Side-chain swaps in an antibody Fv against a Metallosphaera zinc ribbon protein

The binder covered a surface of loops and short strands, in which a hydrophobic patch lay beside a polar, serine-rich loop. This surface belonged to the ChsH2 rubredoxin-like zinc ribbon domain-containing protein of Metallosphaera, possibly represented by a single domain. All structures and binding outcomes here were predicted, not measured.

Target sequence: MESFREGKVPYLHCLNCKRNFFYPRDRCPNCHSSSLEVRVSSGKGKVFSVTEFQGKVYAIIEMEEGFRLYANVLDKVEIGEEVIAVKGDGRPNFKRVSKP

Starting antibody Fv: VH: EVQLQQSGPELVQPGASVKISCKTSGYSYTLYKIHWVKQSHGKSLEWIGGIIVVFDLTSYKQSFKDKATLTVDKSSSTAYMELNSLTSEDSAVYYCATNRGAYWGQGTLVTVSA VL: DILLTQSPAILSVSPGERVSFSCRASQSVEKNLHWFQQRINGSPRLLIEYASKSLSGIPSRFSGSGSGTDFTLTINSVESEDIADYYCQQSMSSPRTFGSGTKLEIK

The predicted pose of the binder on its target:
């Protein structure tokens, strides 16, 4: 998906119940309304869960906008760490936010 | 402003196919949902389906699932609707419209002649 | 599918009169009800979204009200340019559906 290569995370906002969701559907998973709007996330999130498989880091990221997604993480991370969306390979990619 | 420009009128024979285009002049085309609407002569408007451009996600009214195919070309900001196996019942004006119907194309007349 | 019933089919009024268009849904659409104007040979034009929210550029004489199953579009003082068909549309449930329309005529 080209948006992910650009480091953008599009999502759907329900105009009826105001909930946000990531995985594309033509109806809100909460209220079933078809009144949906596409938005672009800030890219900021926190690690909700993390798994390492064959040397690669995968995580569920809880985004600032209140939805969760599965993503590649380019750094080793722990639950609760802040991450940000980055350019990648057409799938969601995140890196740890650098501390000053 | 957003403008939607549709392709011109079509006169076709029964059994043929037609592909209607809908070019968008607005910003951030990938954030759009494009709807397609049929209006038969003297009748109300009928929603055919829609496509969420960024996700290439289509939805159709059940009666149109085997009749219409919705696609987009993101590089040209153009949406398409193909109607197959045309009959006289498909003769109508077809509109494209934005997410909430704030912007509409001018309509494309399709006439299916015997 | 949610059926939208518009009444009456035809409204015939004099310039300056107040008119109301009725739209009734077969089940609740909450506030997910929108009003369109279509002049002869024109494309539909969105007037009111989400029952009562006017779009930018729509004359203030147009207003909408209602929730659930009963909705009203009102023109406070009809002008000759308001000659058109008026449609309601719901977006609560897929497929989106339109009412059959009300034709406004000016005497």
């Amino acid at each position: 998906m080209e948006s992910f290569r650009e480091g953008k995370v599009p999502y759907l906002h329900c105009l009826n119940c105001k909930r946000n969701f990531f995985y594309p559907r033509d109806r809100c998973p909460n209220c079933h309304s078809s009144s949906l709007e596409v938005r672009v996330s800030s890219g900021k999130g926190k690690v909700f869960s993390v798994t390492e498989f064959q040397g690669k880091v995968y995580a569920i990221i809880e985004m600032e906008e209140g939805f969760r997604l599965y993503a590649n993480v380019l750094d080793k991370v722990e639950i609760g760490e802040e991450v940000i969306a980055v350019k990648g390979d057409g799938r969601p990619n995140f890196k740890r936010v650098s501390k000053p | 402003e957003v403008q939607l420009q549709q392709s011109g009128p079509e006169l076709v024979q029964p059994g043929a196919s037609v592909k209607i285009s809908c070019k968008t002049s607005g910003y951030s085309y990938t954030l759009y949902k494009i709807h397609w609407v049929k209006q038969s002569h003297g009748k109300s408007l009928e929603w055919i389906g829609g496509i969420i451009v960024v996700f290439d996600l289509t939805s159709y009214k059940q009666s149109f699932k085997d009749k219409a195919t919705l696609t987009v070309d993101k590089s040209s900001s153009t949406a398409y609707m193909e109607l197959n196996s045309l009959t006289s019942e498909d003769s109508a004006v077809y509109y494209c419209a934005t997410n909430r119907g704030a912007y509409w194309g001018q309509g494309t007349l399709v006439t299916v002649s015997a | 599918d949610i059926l939208l019933t518009q009444s009456p089919a035809i409204l015939s009024v004099s310039p300056g009169e107040r008119v109301s268009f009725s739209c009734r849904a077969s089940q609740s659409v909450e506030k997910n009800l929108h009003w369109f104007q279509q002049r002869i040979n024109g494309s539909p034009r969105l007037l009111i979204e989400y029952a009562s929210k006017s779009l930018s550029g729509i004359p203030s004489r147009f207003s909408g009200s209602g929730s659930g199953t009963d909705f009203t579009l009102t023109i406070n003082s009809v002008e000759s340019e308001d000659i058109a068909d008026y449609y309601c549309q719901q977006s609560m449930s897929s497929p989106r559906t339109f009412g059959s329309g009300t034709k406004l005529e000016i005497k």

The prefixes H: and L: mark the binder's heavy and light chains, and residues without a prefix belong to the target. Numbering runs sequentially along each chain. Initially, CDR-H2 lay over Met1, Pro10, Leu12 and Pro24, while the light chain formed hydrogen bonds with Asn16, Arg27, Ser34 and Ser35. Each trial was built on, and compared with, the working design, meaning the best one up to that point.

Trial 1. Following the swap to phenylalanine in place of H:Arg100, predicted binding was greatly reduced. This CDR-H3 arginine had rested against Leu15. Although a ring might seem a good partner for leucine, the variant could not be placed reliably on the target. The arginine's charge or flexibility may have mattered, and it was retained.

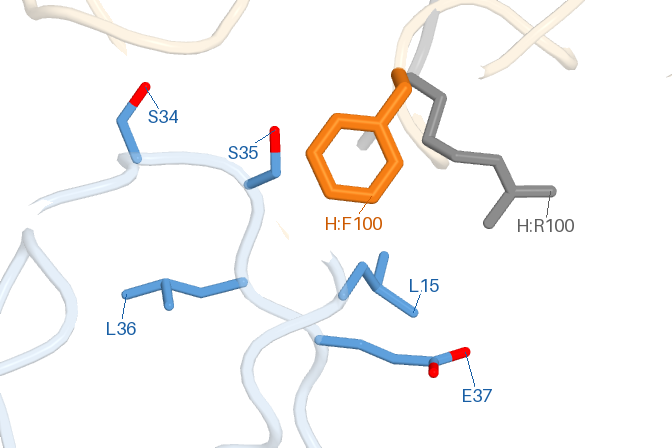
Phenylalanine in place of H:Arg100 near Leu15 and Glu37, with the old side chain gray, the new one orange and target residues blue. Each close-up shows one of several predicted models, with close polar atoms joined by dashes; the description keeps to bonds found in a majority of the models.

Trial 2. The variant with isoleucine in place of L:Ser94 was predicted to gain affinity. In CDR-L3, a backbone hydrogen bond to Arg27 gave way to packing against Asp26, Arg27 and Ser34. Elsewhere, H:Ser59 gained a hydrogen bond to Asp26, L:Thr91's precursor L:Ser91 added a backbone bond with Ser35, and L:Met92 reached Ser33, although H:Leu31 loosened from Val38. The larger side chain probably covered the nonpolar portions of these polar residues. This variant became the working design.

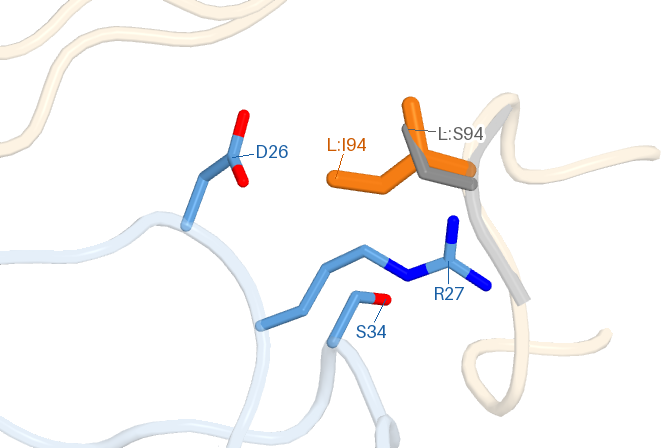
Isoleucine in place of L:Ser94, with Asp26, Arg27 and Ser34.

Trial 3. Serine in place of H:Phe55 was predicted to disfavor complex formation strongly. The CDR-H2 ring had covered Met1, Pro10, Leu12 and Pro24, and no dependable binding arrangement emerged without it. A small polar side chain presumably left this hydrophobic patch unfilled, and the swap was dropped.

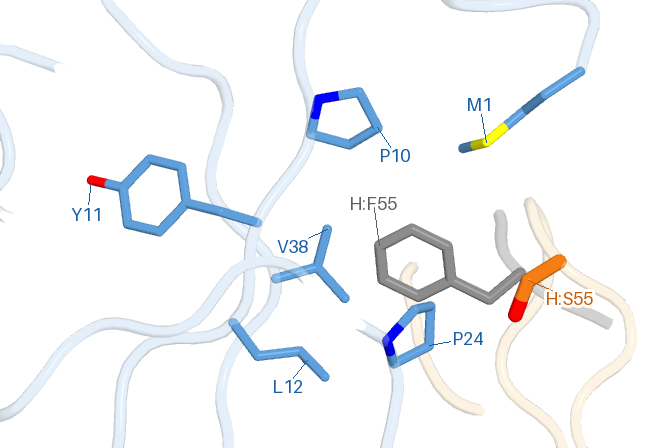
Serine in place of H:Phe55, overlaid on the earlier design's pose, with Met1, Pro10, Leu12 and Pro24.

Trial 4. The expectation from modelling was that threonine in place of L:Ser91 left binding essentially unchanged. This CDR-L3 position still bonded to Ser34 and Ser35, losing only the backbone-to-backbone link with Ser34. Threonine preserved the hydroxyl, and its extra methyl group appeared to be tolerated. The working design stayed as it was.

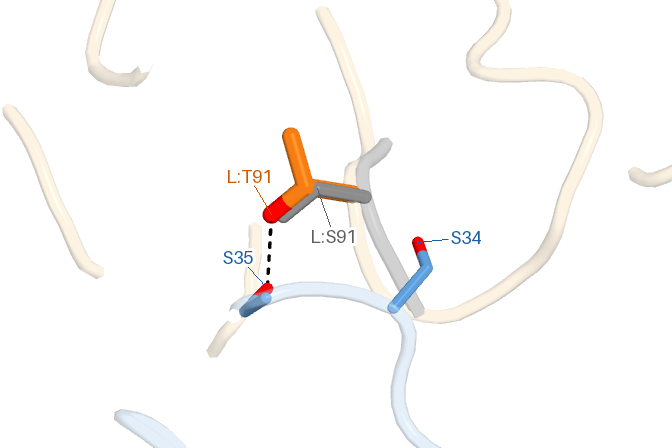
Threonine in place of L:Ser91, with Ser34 and Ser35.

Trial 5. Following swaps to aspartate in place of H:Leu31, valine in place of H:Leu57 and leucine in place of L:Ile94, predicted binding was sharply reduced. Position H:31 in CDR-H1 had only grazed Val38 and Val40, and now brought a charge near Val38. The shorter H:Val57 in CDR-H2 kept Pro24 but lost Arg25 and Asp26, while L:Leu94 lost Arg27. Thinner packing along this loop was a plausible cause, but the swaps were not separated. None was kept.

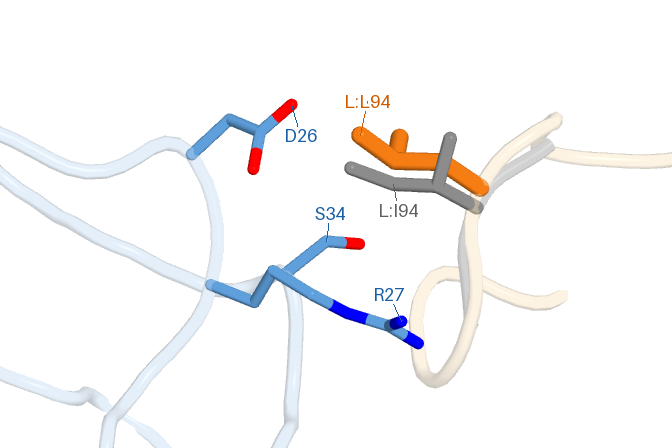
Leucine in place of L:Ile94, with Asp26, Arg27 and Ser34.

Trial 6. The variant with threonine in place of H:Ile52 was predicted to lose affinity. The CDR-H2 isoleucine had lightly touched Leu12, Arg25 and Val38, whereas threonine only brushed Val38. The hydrogen bond from L:Arg96 to the Ser34 backbone also disappeared. The shape and nonpolar bulk of isoleucine may have mattered more than its faint contacts suggested, and it stayed.

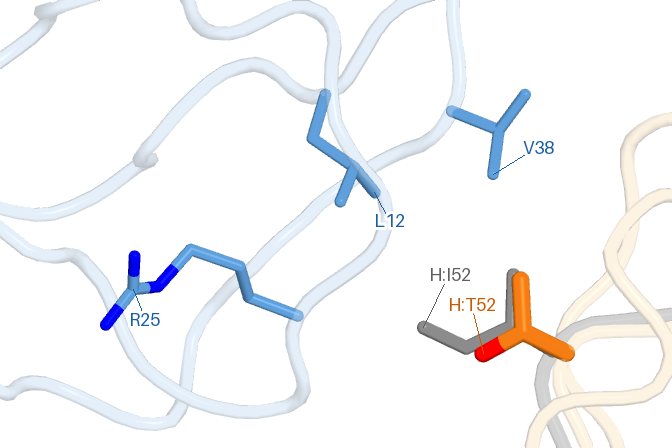
Threonine in place of H:Ile52, with Leu12, Arg25 and Val38.

Trial 7. Together, tyrosine in place of H:Leu57, phenylalanine in place of L:Tyr50 and threonine in place of L:Ser91 were predicted to favor complex formation. Each kept its partners: Pro24, Arg25 and Asp26 for H:Tyr57, Leu15 and Ser35 for L:Phe50 in CDR-L2, and Ser34 and Ser35 for L:Thr91. L:Ser93 gained a hydrogen bond to Arg27, while H:Ser59, L:Ile94 and L:Arg96 lost contacts. Since the threonine alone had been neutral, the aromatic swaps were the likelier contributors, though the contacts did not explain the gain. All three entered the working design.

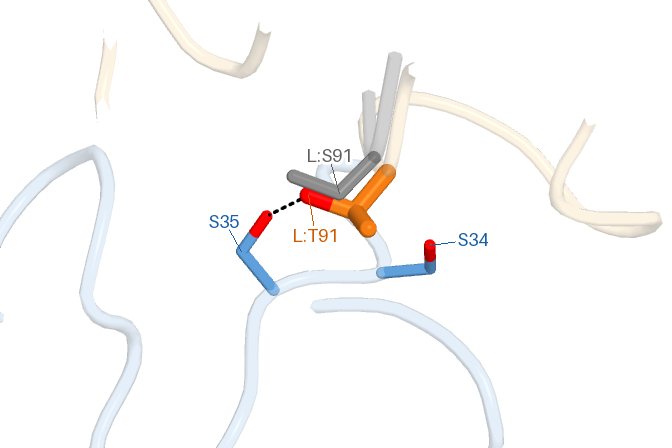
Threonine in place of L:Ser91, with Ser34 and Ser35.

Trial 8. Modelling suggested that tyrosine in place of H:Phe55 left binding about the same. The ring still covered Met1, Pro10 and Pro24, and it added contact with Leu12 and a hydrogen bond to the Pro10 backbone. That bond may only have repaid the cost of taking a hydroxyl out of water. Phenylalanine was retained.

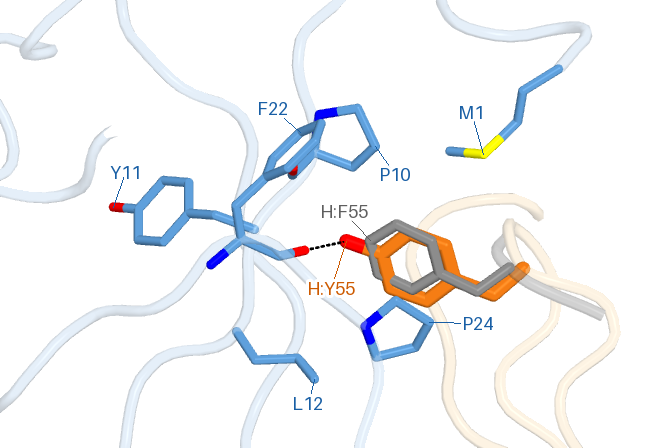
Tyrosine in place of H:Phe55, with Met1, Pro10, Leu12 and Pro24.

Trial 9. Following swaps to leucine in place of H:Phe55, serine in place of H:Tyr57 and methionine in place of L:Asn32, predicted binding fell steeply. H:Leu55 touched Leu12 and Pro24 but not Met1 or Pro10, and H:Ser57 made no lasting contact. In CDR-L1, methionine traded hydrogen bonds to Asn16, Ser33 and Ser35 for packing on Leu15, Asn16 and Ser35. Either the missing rings or the missing polar bonds could have been responsible. The set was discarded.

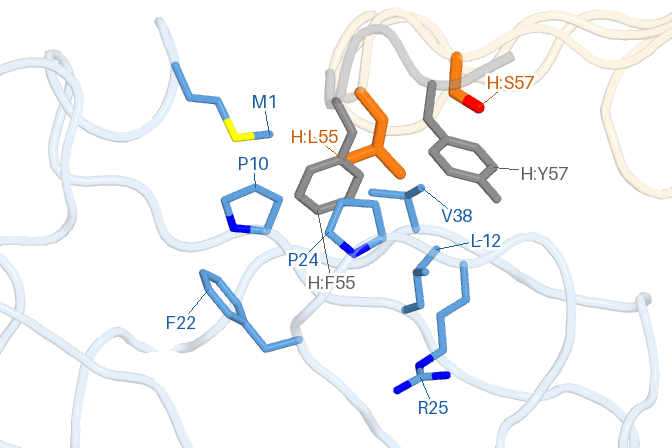
Leucine in place of H:Phe55 and serine in place of H:Tyr57, with Met1, Pro10, Leu12, Pro24 and Arg25.

Trial 10. The variant with glutamate in place of H:Tyr29, arginine in place of H:Phe55 and threonine in place of L:Ser93 was predicted to lose much affinity. H:Arg55 bonded to the Phe22 backbone and lay against Phe22 and Pro24, but gave up Met1 and Pro10, and H:Val54 lost Val38. H:Glu29 in CDR-H1 merely skimmed Val38. L:Thr93 in CDR-L3 exchanged a hydrogen bond to Arg27 for packing there and a backbone bond to Ser34. A charge on the hydrophobic patch was a likely, though unisolated, cause. Nothing was carried forward.

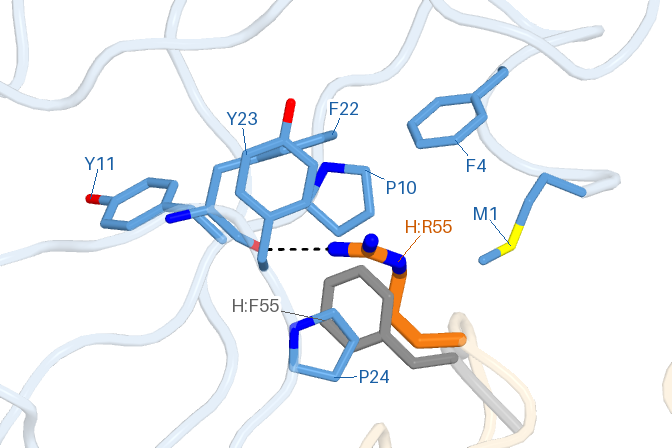
Arginine in place of H:Phe55, with Met1, Pro10, Phe22 and Pro24.

Trial 11. Glycine in place of H:Ser59 was predicted to disfavor complex formation. This CDR-H2 serine had been in only marginal contact with Asp26, and glycine had no stable partner. The bond between L:Ser93 and Arg27 was also lost. Removing a potential hydrogen-bond donor for Asp26, or loosening the backbone, could explain the decline. Serine stayed.

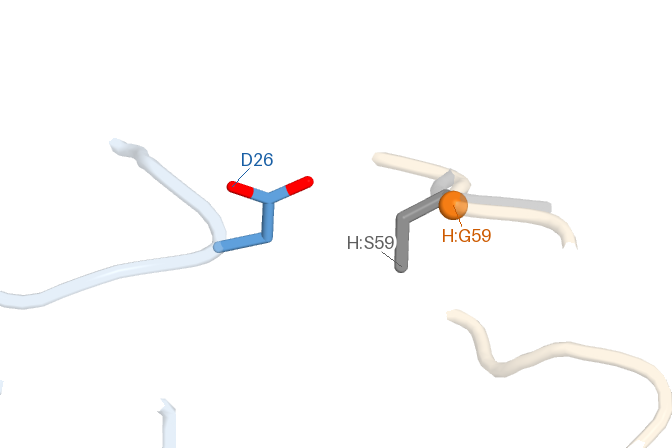
Glycine in place of H:Ser59, with Asp26.

Trial 12. The computed expectation was that histidine in place of L:Asn32 weakened binding. Histidine kept the hydrogen bonds to Asn16 and Ser35 and packed against both, but lost the bond to Ser33. L:Ser93 also released Arg27. The compact amide seemed to fit this polar cluster better than a bulkier side chain, and asparagine was kept.

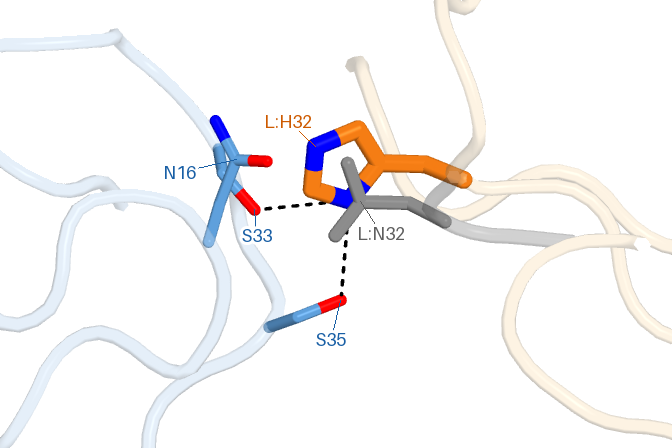
Histidine in place of L:Asn32, with Asn16, Ser33 and Ser35.

Trial 13. Following the swap to leucine in place of H:Lys33, predicted binding was enhanced. The CDR-H1 lysine had made no persistent contact, even with the acidic Glu37 nearby, whereas leucine packed against Glu37 and Val38. H:Ser59, L:Ile94 and L:Arg96 regained contacts with Asp26, Arg27 and Ser34, respectively, while L:Ser93 lost its bond to Arg27. Replacing an idle charge with nonpolar surface probably improved the fit against this strand. The variant became the working design.

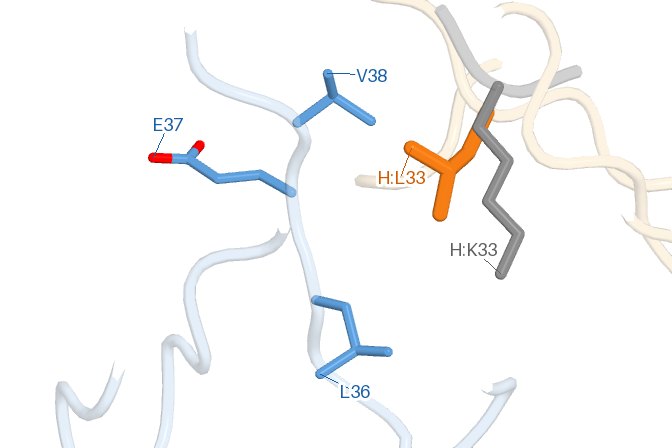
Leucine in place of H:Lys33, with Leu36, Glu37 and Val38.

Trial 14. The variant with threonine in place of H:Phe55 was predicted to lose a great deal of affinity. Threonine still reached Met1 and Pro24, but not Pro10 or Leu12. Like the other nonaromatic replacements, it apparently could not span the patch, and it was dropped.

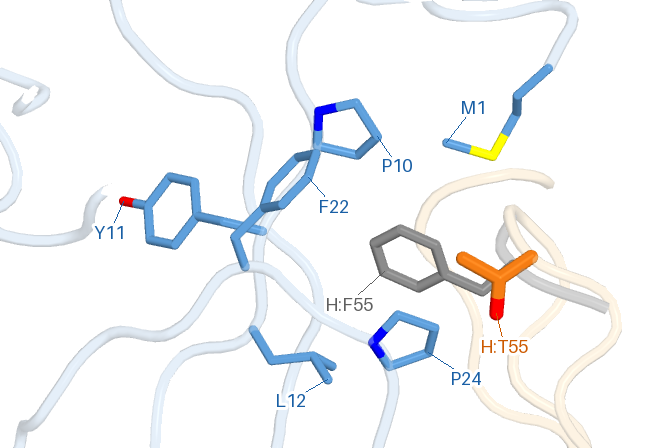
Threonine in place of H:Phe55, with Met1, Pro10, Leu12 and Pro24.

Trial 15. In combination, leucine in place of H:Ile52, tyrosine in place of H:Phe55 and arginine in place of L:Met92 were predicted to disfavor complex formation strongly. H:Leu52 kept Leu12, and H:Tyr55 covered the patch and again bonded to the Pro10 backbone. In CDR-L3, L:Arg92 kept Ser33, packed on His32 and bonded to the backbones of Cys31, His32 and Ser34. These richer contacts did not account for the loss. The tyrosine alone had been neutral earlier, which cast suspicion on the other swaps. None was adopted.

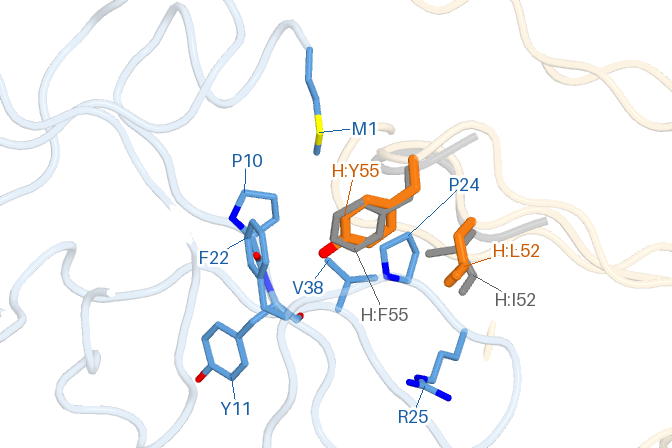
Tyrosine in place of H:Phe55 and leucine in place of H:Ile52, with Met1, Pro10, Pro24 and Val38.

Trial 16. Modelling indicated that threonine in place of L:Ser93 left binding largely unchanged. Serine had made only glancing contact with Arg27 and Ser34. Threonine packed on Arg27 and formed a backbone hydrogen bond to Ser34, and L:Ile94 reached Asp26. These additions brought no evident benefit, so the swap was not kept. It was probably not the main cause of the loss in trial 10.

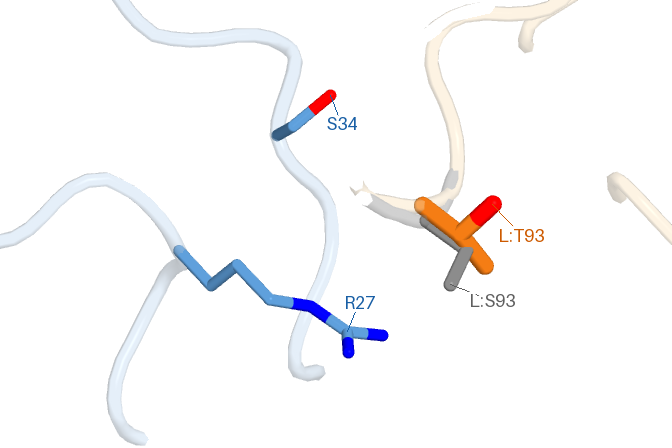
Threonine in place of L:Ser93, with Arg27 and Ser34.

The best design overall came from trial 13 and carried H:Leu33, H:Tyr57, L:Phe50, L:Thr91 and L:Ile94. It was predicted to bind far better than the starting antibody, with a confidently modelled interface.

Final sequence: VH: EVQLQQSGPELVQPGASVKISCKTSGYSYTLYLIHWVKQSHGKSLEWIGGIIVVFDYTSYKQSFKDKATLTVDKSSSTAYMELNSLTSEDSAVYYCATNRGAYWGQGTLVTVSA VL: DILLTQSPAILSVSPGERVSFSCRASQSVEKNLHWFQQRINGSPRLLIEFASKSLSGIPSRFSGSGSGTDFTLTINSVESEDIADYYCQQTMSIPRTFGSGTKLEIK

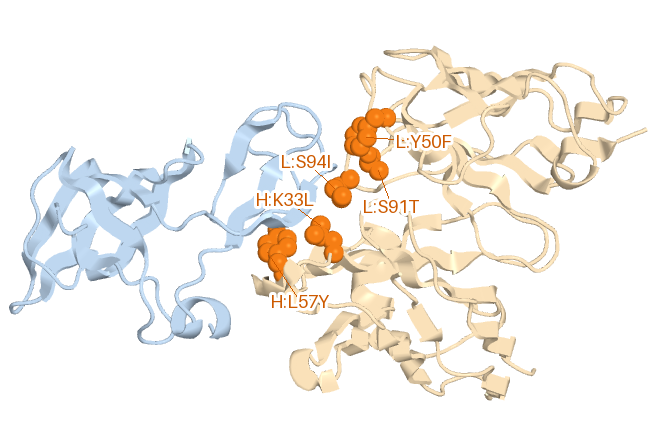
The final complex, with the target pale blue, the binder pale orange and the side chains that differ from the start as orange spheres.

The predictions favored an aromatic ring at H:55, either phenylalanine or tyrosine, over Met1, Pro10, Leu12 and Pro24. They also favored nonpolar side chains around the interface: isoleucine at H:52 against Leu12, leucine at H:33 against Glu37 and Val38, and isoleucine at L:94 against Arg27 and Ser34. H:Tyr57 along Pro24 to Asp26 and L:Phe50 against Leu15 were supported only as part of a combination.

On the polar side, the predictions favored asparagine at L:32 for Asn16, Ser33 and Ser35, serine or threonine at L:91 for Ser34 and Ser35, and serine at H:59 for Asp26. Arginine was preferred to phenylalanine at H:100, where it formed a salt bridge with Glu37 in the final model. The changes to avoid were removing the ring at H:55, making H:52 smaller and polar, enlarging L:32 and, less certainly, shortening H:57. Added hydrogen bonds alone were not a dependable sign of better predicted binding.